Side-chain changes at the interface of a nanobody with a DUF2268 protein

A tyrosine in a surface loop marks the site studied here, alongside helices that carry both nonpolar and acidic side chains. The target was a DUF2268 domain-containing protein from Bacillaceae, possibly a single domain of it. All structures and binding effects described here were predicted, and none was measured.

Target sequence: MKVSIAHEYHHSVWTEEYFDPEEPVTVLDNLIFEGKAVMFEKLVYPDYSYIPINRSHILTFWEMIEDDLYKADLERSLEIITGAGNLPYLYGYSEGYKMVESYLNKHPNLTPEEWLGISEDVIFEEGDYLSNY

Starting nanobody sequence: QVQLVESGGGLVQAGGSLRLSCAASGFTDDNTVDWWYRQAPGKEREWVAAIIPIIGRTWYADSVKGRFTISRDNAKNTVYLQMNSLKPEDTAVYYCNVKGKVDADDNIDYWGQGTQVTVSA

A model of the two together, with the target as the first chain:
């Protein structure tokens, strides 16, 4: 329960400070949004993580979703996040977390307040996440 | 041996309601995502609702949002789909699916055999 509250607190802060209704929200944006929430959750409650992170980078699953990353498609985002169809359990939560982690490993002194505001494109591209595939 | 058994399907007139059940046996882990899917004749199987019991979040496909409700009774190890305001377009075989992770090397992905829902005009 405390972990869910931390996850939802991140969602609330993000919405109030960074959401721009004039820009389309892509699949990639949704993955990194949830990845930031999971990262914040693990910082606040390190012993209570309910979202398992799969350290494997499986090309065949990535290929199922990579062409969708820049589409503004909430339903597809939810499919990827939860692992619907042929995707594994909570695939998008895990991938989103690893995208954020890849960026933060290159920038280890950022505070949560600082990295919450970093754009999804910067996190994905400057974190060099695609090099895993 | 894990089994998922759907029940509660049948014939109903448009505007009516049905409640589907998916009872799991041989499996009690709640670190899962539970889905309802449906497949109409000649169409691909599509998901309609999902629940992540451990965090209590639910999702619905746009075609069913506001009409269908997914829920789980952890004590009975059973997932439900409450279907209201049914339309002929909802006619399909409905399947439950449970995905989860047993350990670092193993995943679960179990399907039921399906239950028929037929909505007449």
């Amino acid at each position: 329960m405390k972990v869910s509250i931390a996850h939802e607190y991140h969602h609330s802060v993000w919405t109030e400070e960074y959401f721009d209704p004039e820009e389309p929200v892509t699949v990639l944006d949704n993955l990194i949004f949830e990845g930031k929430a999971v990262m914040f959750e693990k910082l606040v409650y390190p012993d209570y993580s309910y979202i398992p992170i799969n350290r494997s980078h499986i090309l065949t699953f990535w290929e199922m979703i990579e062409d969708d990353l820049y589409k503004a498609d909430l339903e597809r985002s939810l499919e990827i996040i939860t692992g619907a169809g042929n995707l594994p359990y909570l695939y998008g939560y895990s991938e989103g977390y690893k995208m954020v982690e890849s960026y933060l490993n290159k920038h280890p002194n950022l505070t949560p307040e600082e990295w919450l505001g970093i754009s999804e494109d910067v996190i994905f591209e400057e974190g060099d996440y695609l090099s895993n595939y | 041996q894990v089994q998922l058994v759907e029940s509660g399907g049948g014939l109903v007139q448009a505007g009516g309601s049905l409640r589907l059940s998916c009872a799991a046996s041989g499996f009690t882990d709640d670190n899962t995502v539970d889905w309802w899917y449906r497949q109409a004749p000649g169409k691909e199987r599509e998901w309609v609702a999902a629940i992540i019991p451990i965090i209590g979040r639910t999702w619905y496909a746009d075609s069913v949002k506001g009409r269908f409700t997914i829920s789980r009774d952890n004590a009975k190890n059973t997932v439900y789909l409450q279907m209201n305001s049914l339309k002929p377009e909802d006619t399909a075989v409905y399947y439950c699916n449970v995905k989860g992770k047993v350990d670092a090397d193993d995943n679960i992905d179990y399907w039921g055999q399906g239950t028929q829902v037929t909505v007449s005009a």

Numbering is sequential along each chain and follows no antibody scheme. All changes were in the nanobody, and each mutant was built on and compared with the template, the best design up to that point.

Initially, the nanobody's N31 and V33 in CDR1 met the loop tyrosine, target Y89. In CDR2, R57 formed a salt bridge with target E34, and in CDR3, K99 hydrogen-bonded to the target's loop backbone. The nanobody's W35, W47 and W59 lay along the helix spanning target E75 to T82.

The first mutant, I to V at position 52 and K to Y at position 101, ranked about level with the template, which was kept. Valine preserved the contact with target L90. The tyrosine rested against target P52 and Y89, where lysine had only grazed Y89, but this brought no net predicted gain.

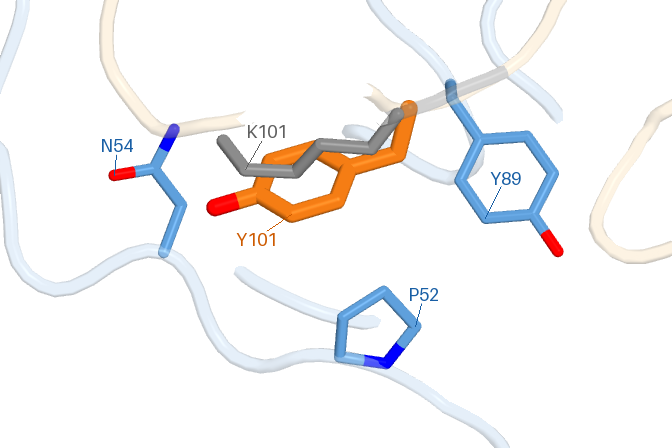
K to Y at position 101 near target P52 and Y89, with the old side chain gray, the new one orange and target residues blue. Throughout, dashed lines are the polar contacts of just the one model drawn; only those that persist from model to model count as bonds in the text.

K to L at position 99 with K to V at position 101 was predicted to improve binding, and this mutant became the template. Leucine traded the lysine's hydrogen bonds to the backbone of target G83, G85 and L87 for contact with A84, while valine settled against target Y89. The nanobody's W35 and W47 gained target L78, although its V33 lost Y89 and L90. Nonpolar side chains may suit this loop because they avoid the cost of burying charge.

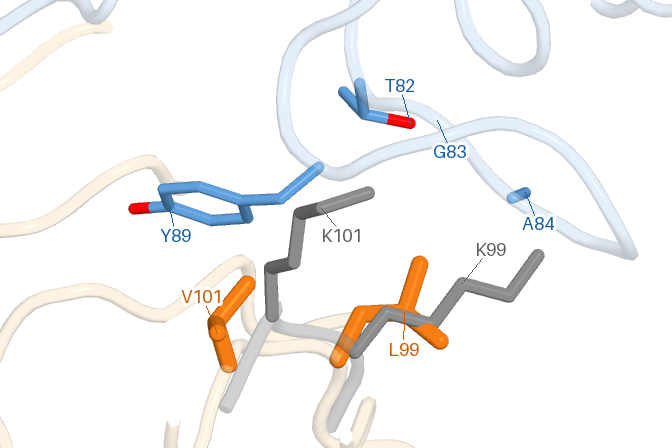
K to L at position 99 and K to V at position 101 near target A84 and Y89, with the old binder laid onto the new pose.

A mutant combining I to Y at position 54, I to Q at position 55 and R to L at position 57 scored far below the template. The isoleucines had touched target H7, Y50 and I51, and the arginine had bonded to target H11 and E34. No reliable pose emerged to show which change mattered.

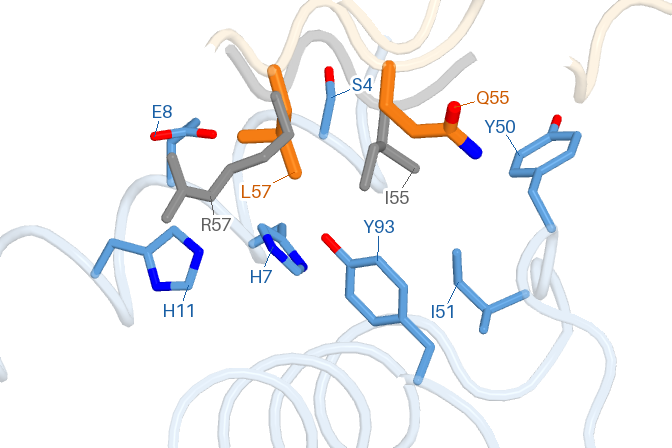
R to L at position 57 and I to Q at position 55 near target H7, H11 and I51, overlaid on the template's pose.

For G to P at position 56 with R to T at position 57, the predicted effect was negative. Proline, like glycine, only brushed target S4 and E8. The short, neutral threonine lost the bonds to target H11 and E34, the likelier cause.

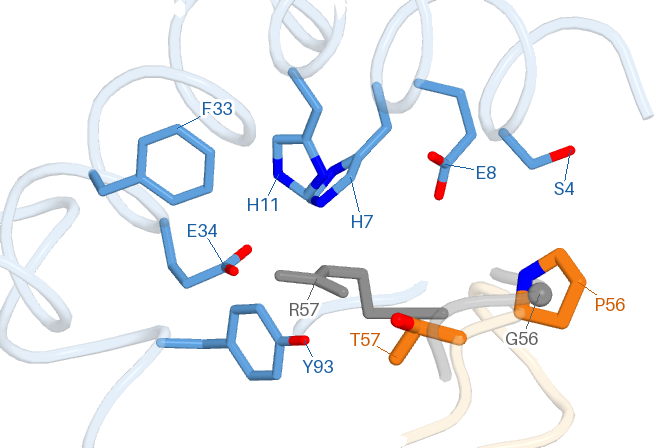
R to T at position 57 and G to P at position 56 near target E8, H11 and E34.

I to Y at position 54 with R to Y at position 57 ranked far worse. The mutant could not be placed with confidence. Tyrosine is bulkier than the isoleucine that met target Y50, and lacks the charge that paired with target E34.

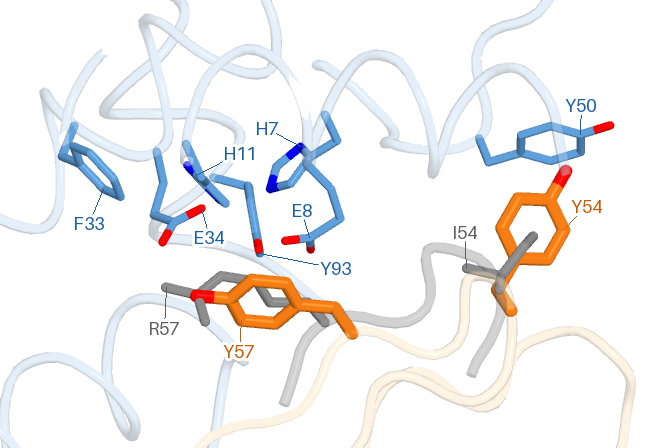
R to Y at position 57 and I to Y at position 54 near target E34 and Y50, overlaid on the template's pose.

Together, I to L at position 54, D to Y at position 105 and D to T at position 106 were computed to be favorable, and all were carried forward. Leucine kept the contact with target Y50, and position 106 made no stable contact before or after. The tyrosine reached target I58 and F61, which the aspartate had not engaged. Covering this nonpolar patch plausibly explained the gain, though the change was not tested alone.

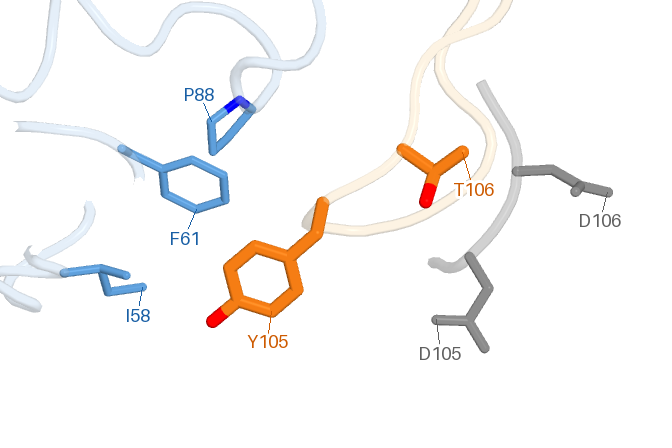
D to Y at position 105 and D to T at position 106 near target I58 and F61, with the old binder laid onto the new pose.

The combination of W to I at position 59, Y to W at position 105 and N to V at position 107 was predicted to impair binding severely. It gave no dependable pose. In the template, position 59 covered target L78 and I81, position 105 met I58 and F61, and position 107 hydrogen-bonded to the backbone of G83 and L87.

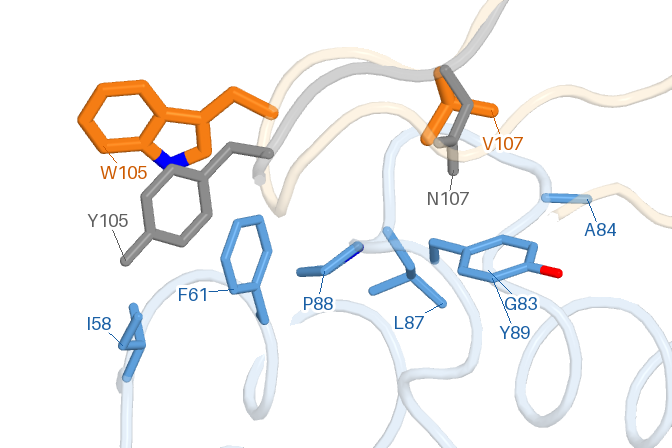
Y to W at position 105 and N to V at position 107 near target F61, G83 and L87, overlaid on the template's pose.

T to F at position 32, I to V at position 52 and N to V at position 107 scored far below the template. The pose was again uncertain. The threonine had hardly touched target Y89, and the isoleucine had met target T82 and Y93. Valine at position 52 had been tolerated earlier, which pointed tentatively to the other changes.

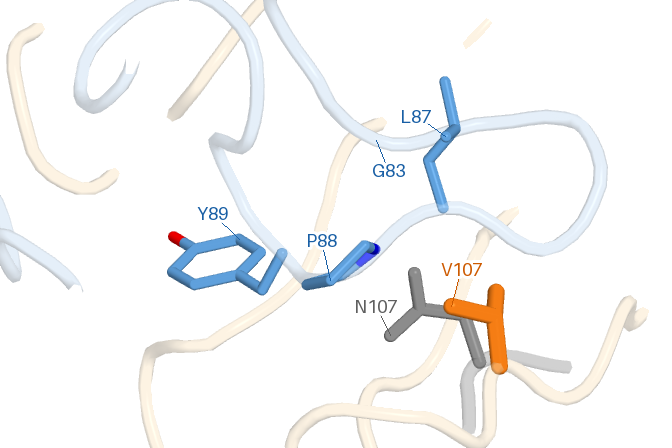
N to V at position 107 near target G83, L87 and Y89.

With N to E at position 31, T to F at position 32 and N to V at position 107, the mutant ranked worse. All of these positions stayed near target Y89. Valine has no side-chain amide, however, and the hydrogen bonds to target G83 and L87 disappeared.

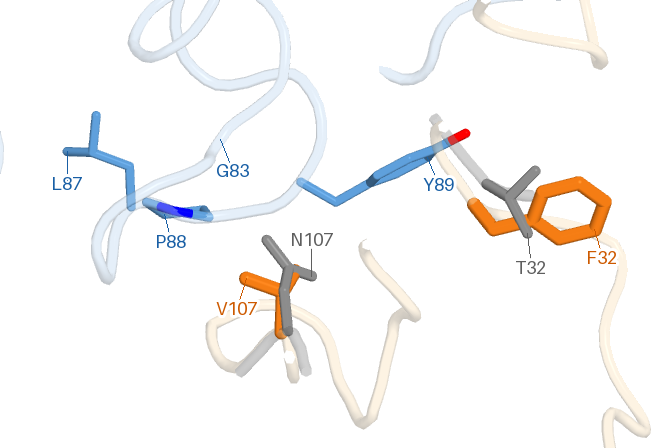
N to V at position 107 and T to F at position 32 near target G83, L87 and Y89.

N to L at position 31, I to D at position 52 and I to Y at position 55 had a strongly negative predicted effect. Leucine loosened the contact with target Y89, and aspartate replaced nonpolar contact with target T82 and Y93 by a hydrogen bond to Y93. The tyrosine reached further than isoleucine and bonded to target E41, but the nanobody's R57 lost its hydrogen bond to target H11. The added contacts apparently did not offset the losses.

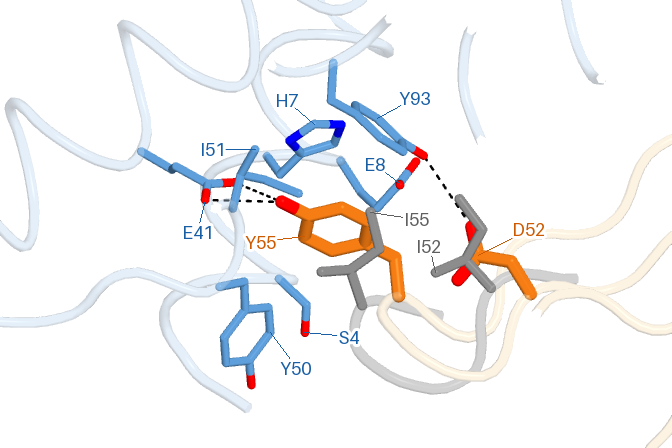
I to Y at position 55 and I to D at position 52 near target E41, Y50 and Y93.

V to H at position 33, I to K at position 52 and R to V at position 57 were computed to be highly unfavorable. No trustworthy pose resulted. The changes put polar groups where aliphatic ones had met target T82, and removed the partner of target E34.

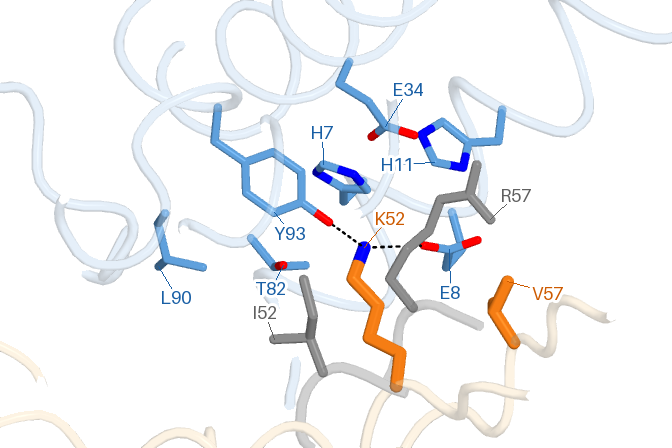
I to K at position 52 and R to V at position 57 near target E34, T82 and Y93.

V to T at position 33 with N to V at position 107 scored below the template. Threonine, shaped much like valine, stayed against target T82. Position 107 only skimmed target G83 and L87, suggesting again that its hydrogen bonds mattered.

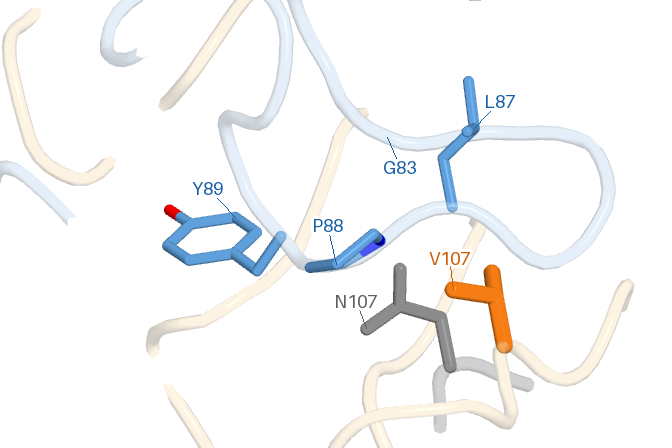
N to V at position 107 beside target G83 and L87.

A mutant carrying V to P at position 33, R to M at position 57 and V to G at position 101 ranked far worse. Its placement was unreliable. It replaced side chains that had engaged target T82, E34 and Y89, respectively, and proline and glycine may also have altered the nanobody's loops.

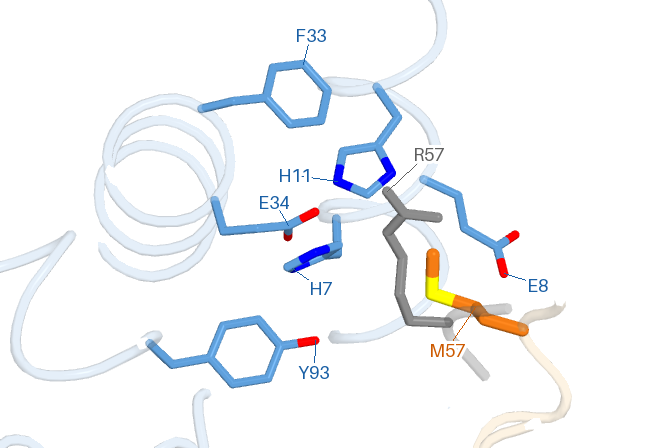
R to M at position 57 near target H11 and E34.

R to M at position 57 with A to S at position 104 was predicted to impair binding. Position 104 remained marginal to target P88. Methionine lay against target H7 and E8 without bonding to H11 or E34, so a long neutral chain seemed unable to replace arginine.

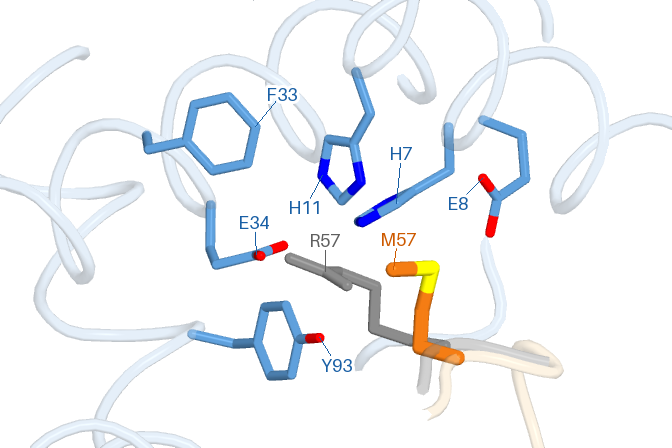
R to M at position 57 among target H7, E8, H11 and E34.

For N to V at position 31, V to I at position 33 and R to I at position 57, the predicted effect was large and negative. Position 31 lost target Y89, while position 33 kept target T82. Isoleucine at position 57 met target H7 in place of H11 and E34.

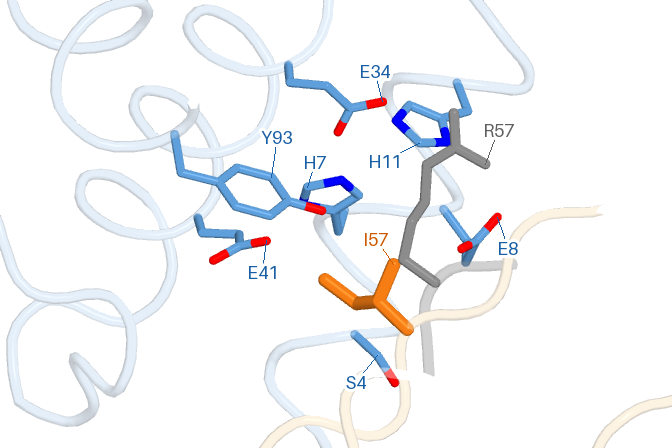
R to I at position 57 near target H7, H11 and E34.

T to F at position 32 with N to V at position 107 scored far below the template. Phenylalanine added no firm contact, and valine kept target Y89 but lost the backbone bonds. The contacts did not explain why this pair fared worse than when accompanied by glutamate at position 31.

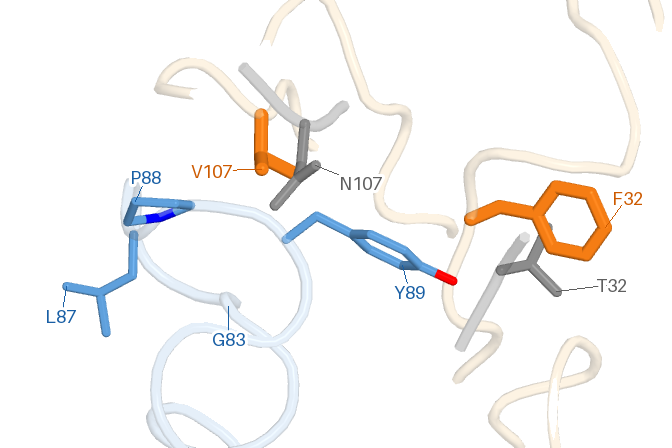
N to V at position 107 and T to F at position 32 beside target L87 and Y89.

L to V at position 54 with R to I at position 57 was computed to be very unfavorable. The shorter valine no longer reached target Y50, and isoleucine again exchanged the bonds to target H11 and E34 for contact with H7.

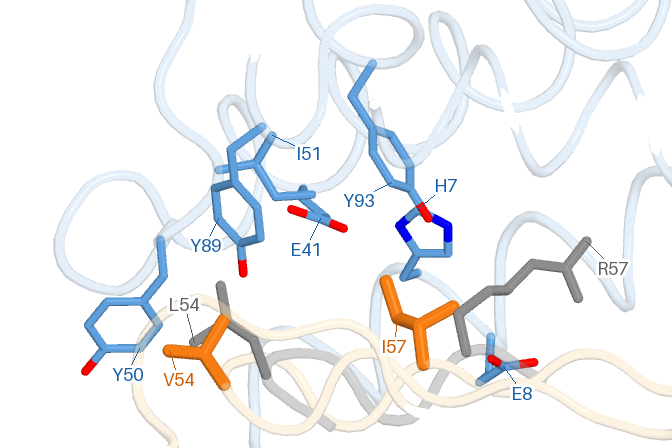
R to I at position 57 and L to V at position 54 near target H7 and Y50.

V to T at position 33, R to K at position 57 and V to K at position 101 ranked far worse. Contacts with target T82 and Y89 persisted. Lysine at position 57 kept target H11 but paired with E8 instead of E34. Positive charge alone may be insufficient there, although restoring lysine at position 101 could also have been costly.

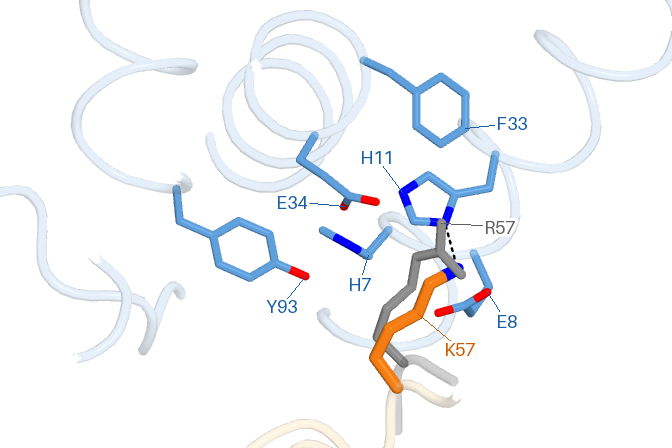
R to K at position 57 near target E8, H11 and E34.

The best design was the template carrying L54, L99, V101, Y105 and T106. It ranked far better than the starting nanobody, and its interface was predicted with moderate confidence.

Final nanobody sequence: QVQLVESGGGLVQAGGSLRLSCAASGFTDDNTVDWWYRQAPGKEREWVAAIIPLIGRTWYADSVKGRFTISRDNAKNTVYLQMNSLKPEDTAVYYCNVLGVVDAYTNIDYWGQGTQVTVSA

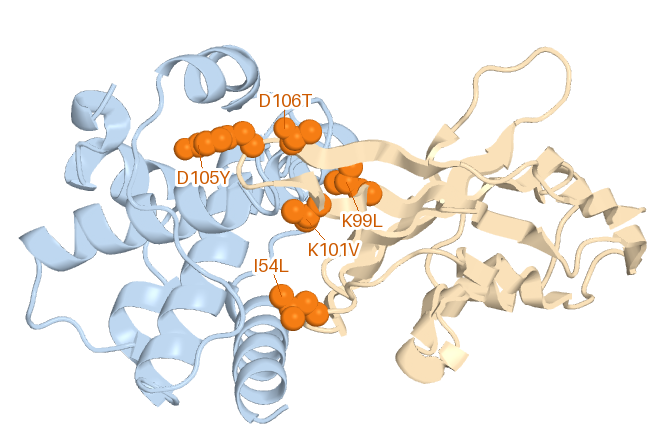
The final complex, with the target pale blue, the binder pale orange and side chains that differ from the start as orange spheres.

The predictions favored a largely nonpolar binding surface with specific polar anchors. The anchors were the nanobody's R57, facing target H11 and E34, and its N107, facing the backbone of target G83 and L87. Every mutant that replaced either ranked worse, though always alongside other changes. The preferred design placed aliphatic side chains at positions 99 and 101 against target A84 and Y89, and tyrosine at position 105 against target I58 and F61. It kept tryptophans at positions 35, 47 and 59 around target L78, and aliphatic residues at positions 33, 52, 54 and 55 against target T82, Y93, Y50 and I51. On the same joint evidence, the predictions argued against charge at position 52, tyrosine at position 54, and giving up either anchor for more nonpolar contact.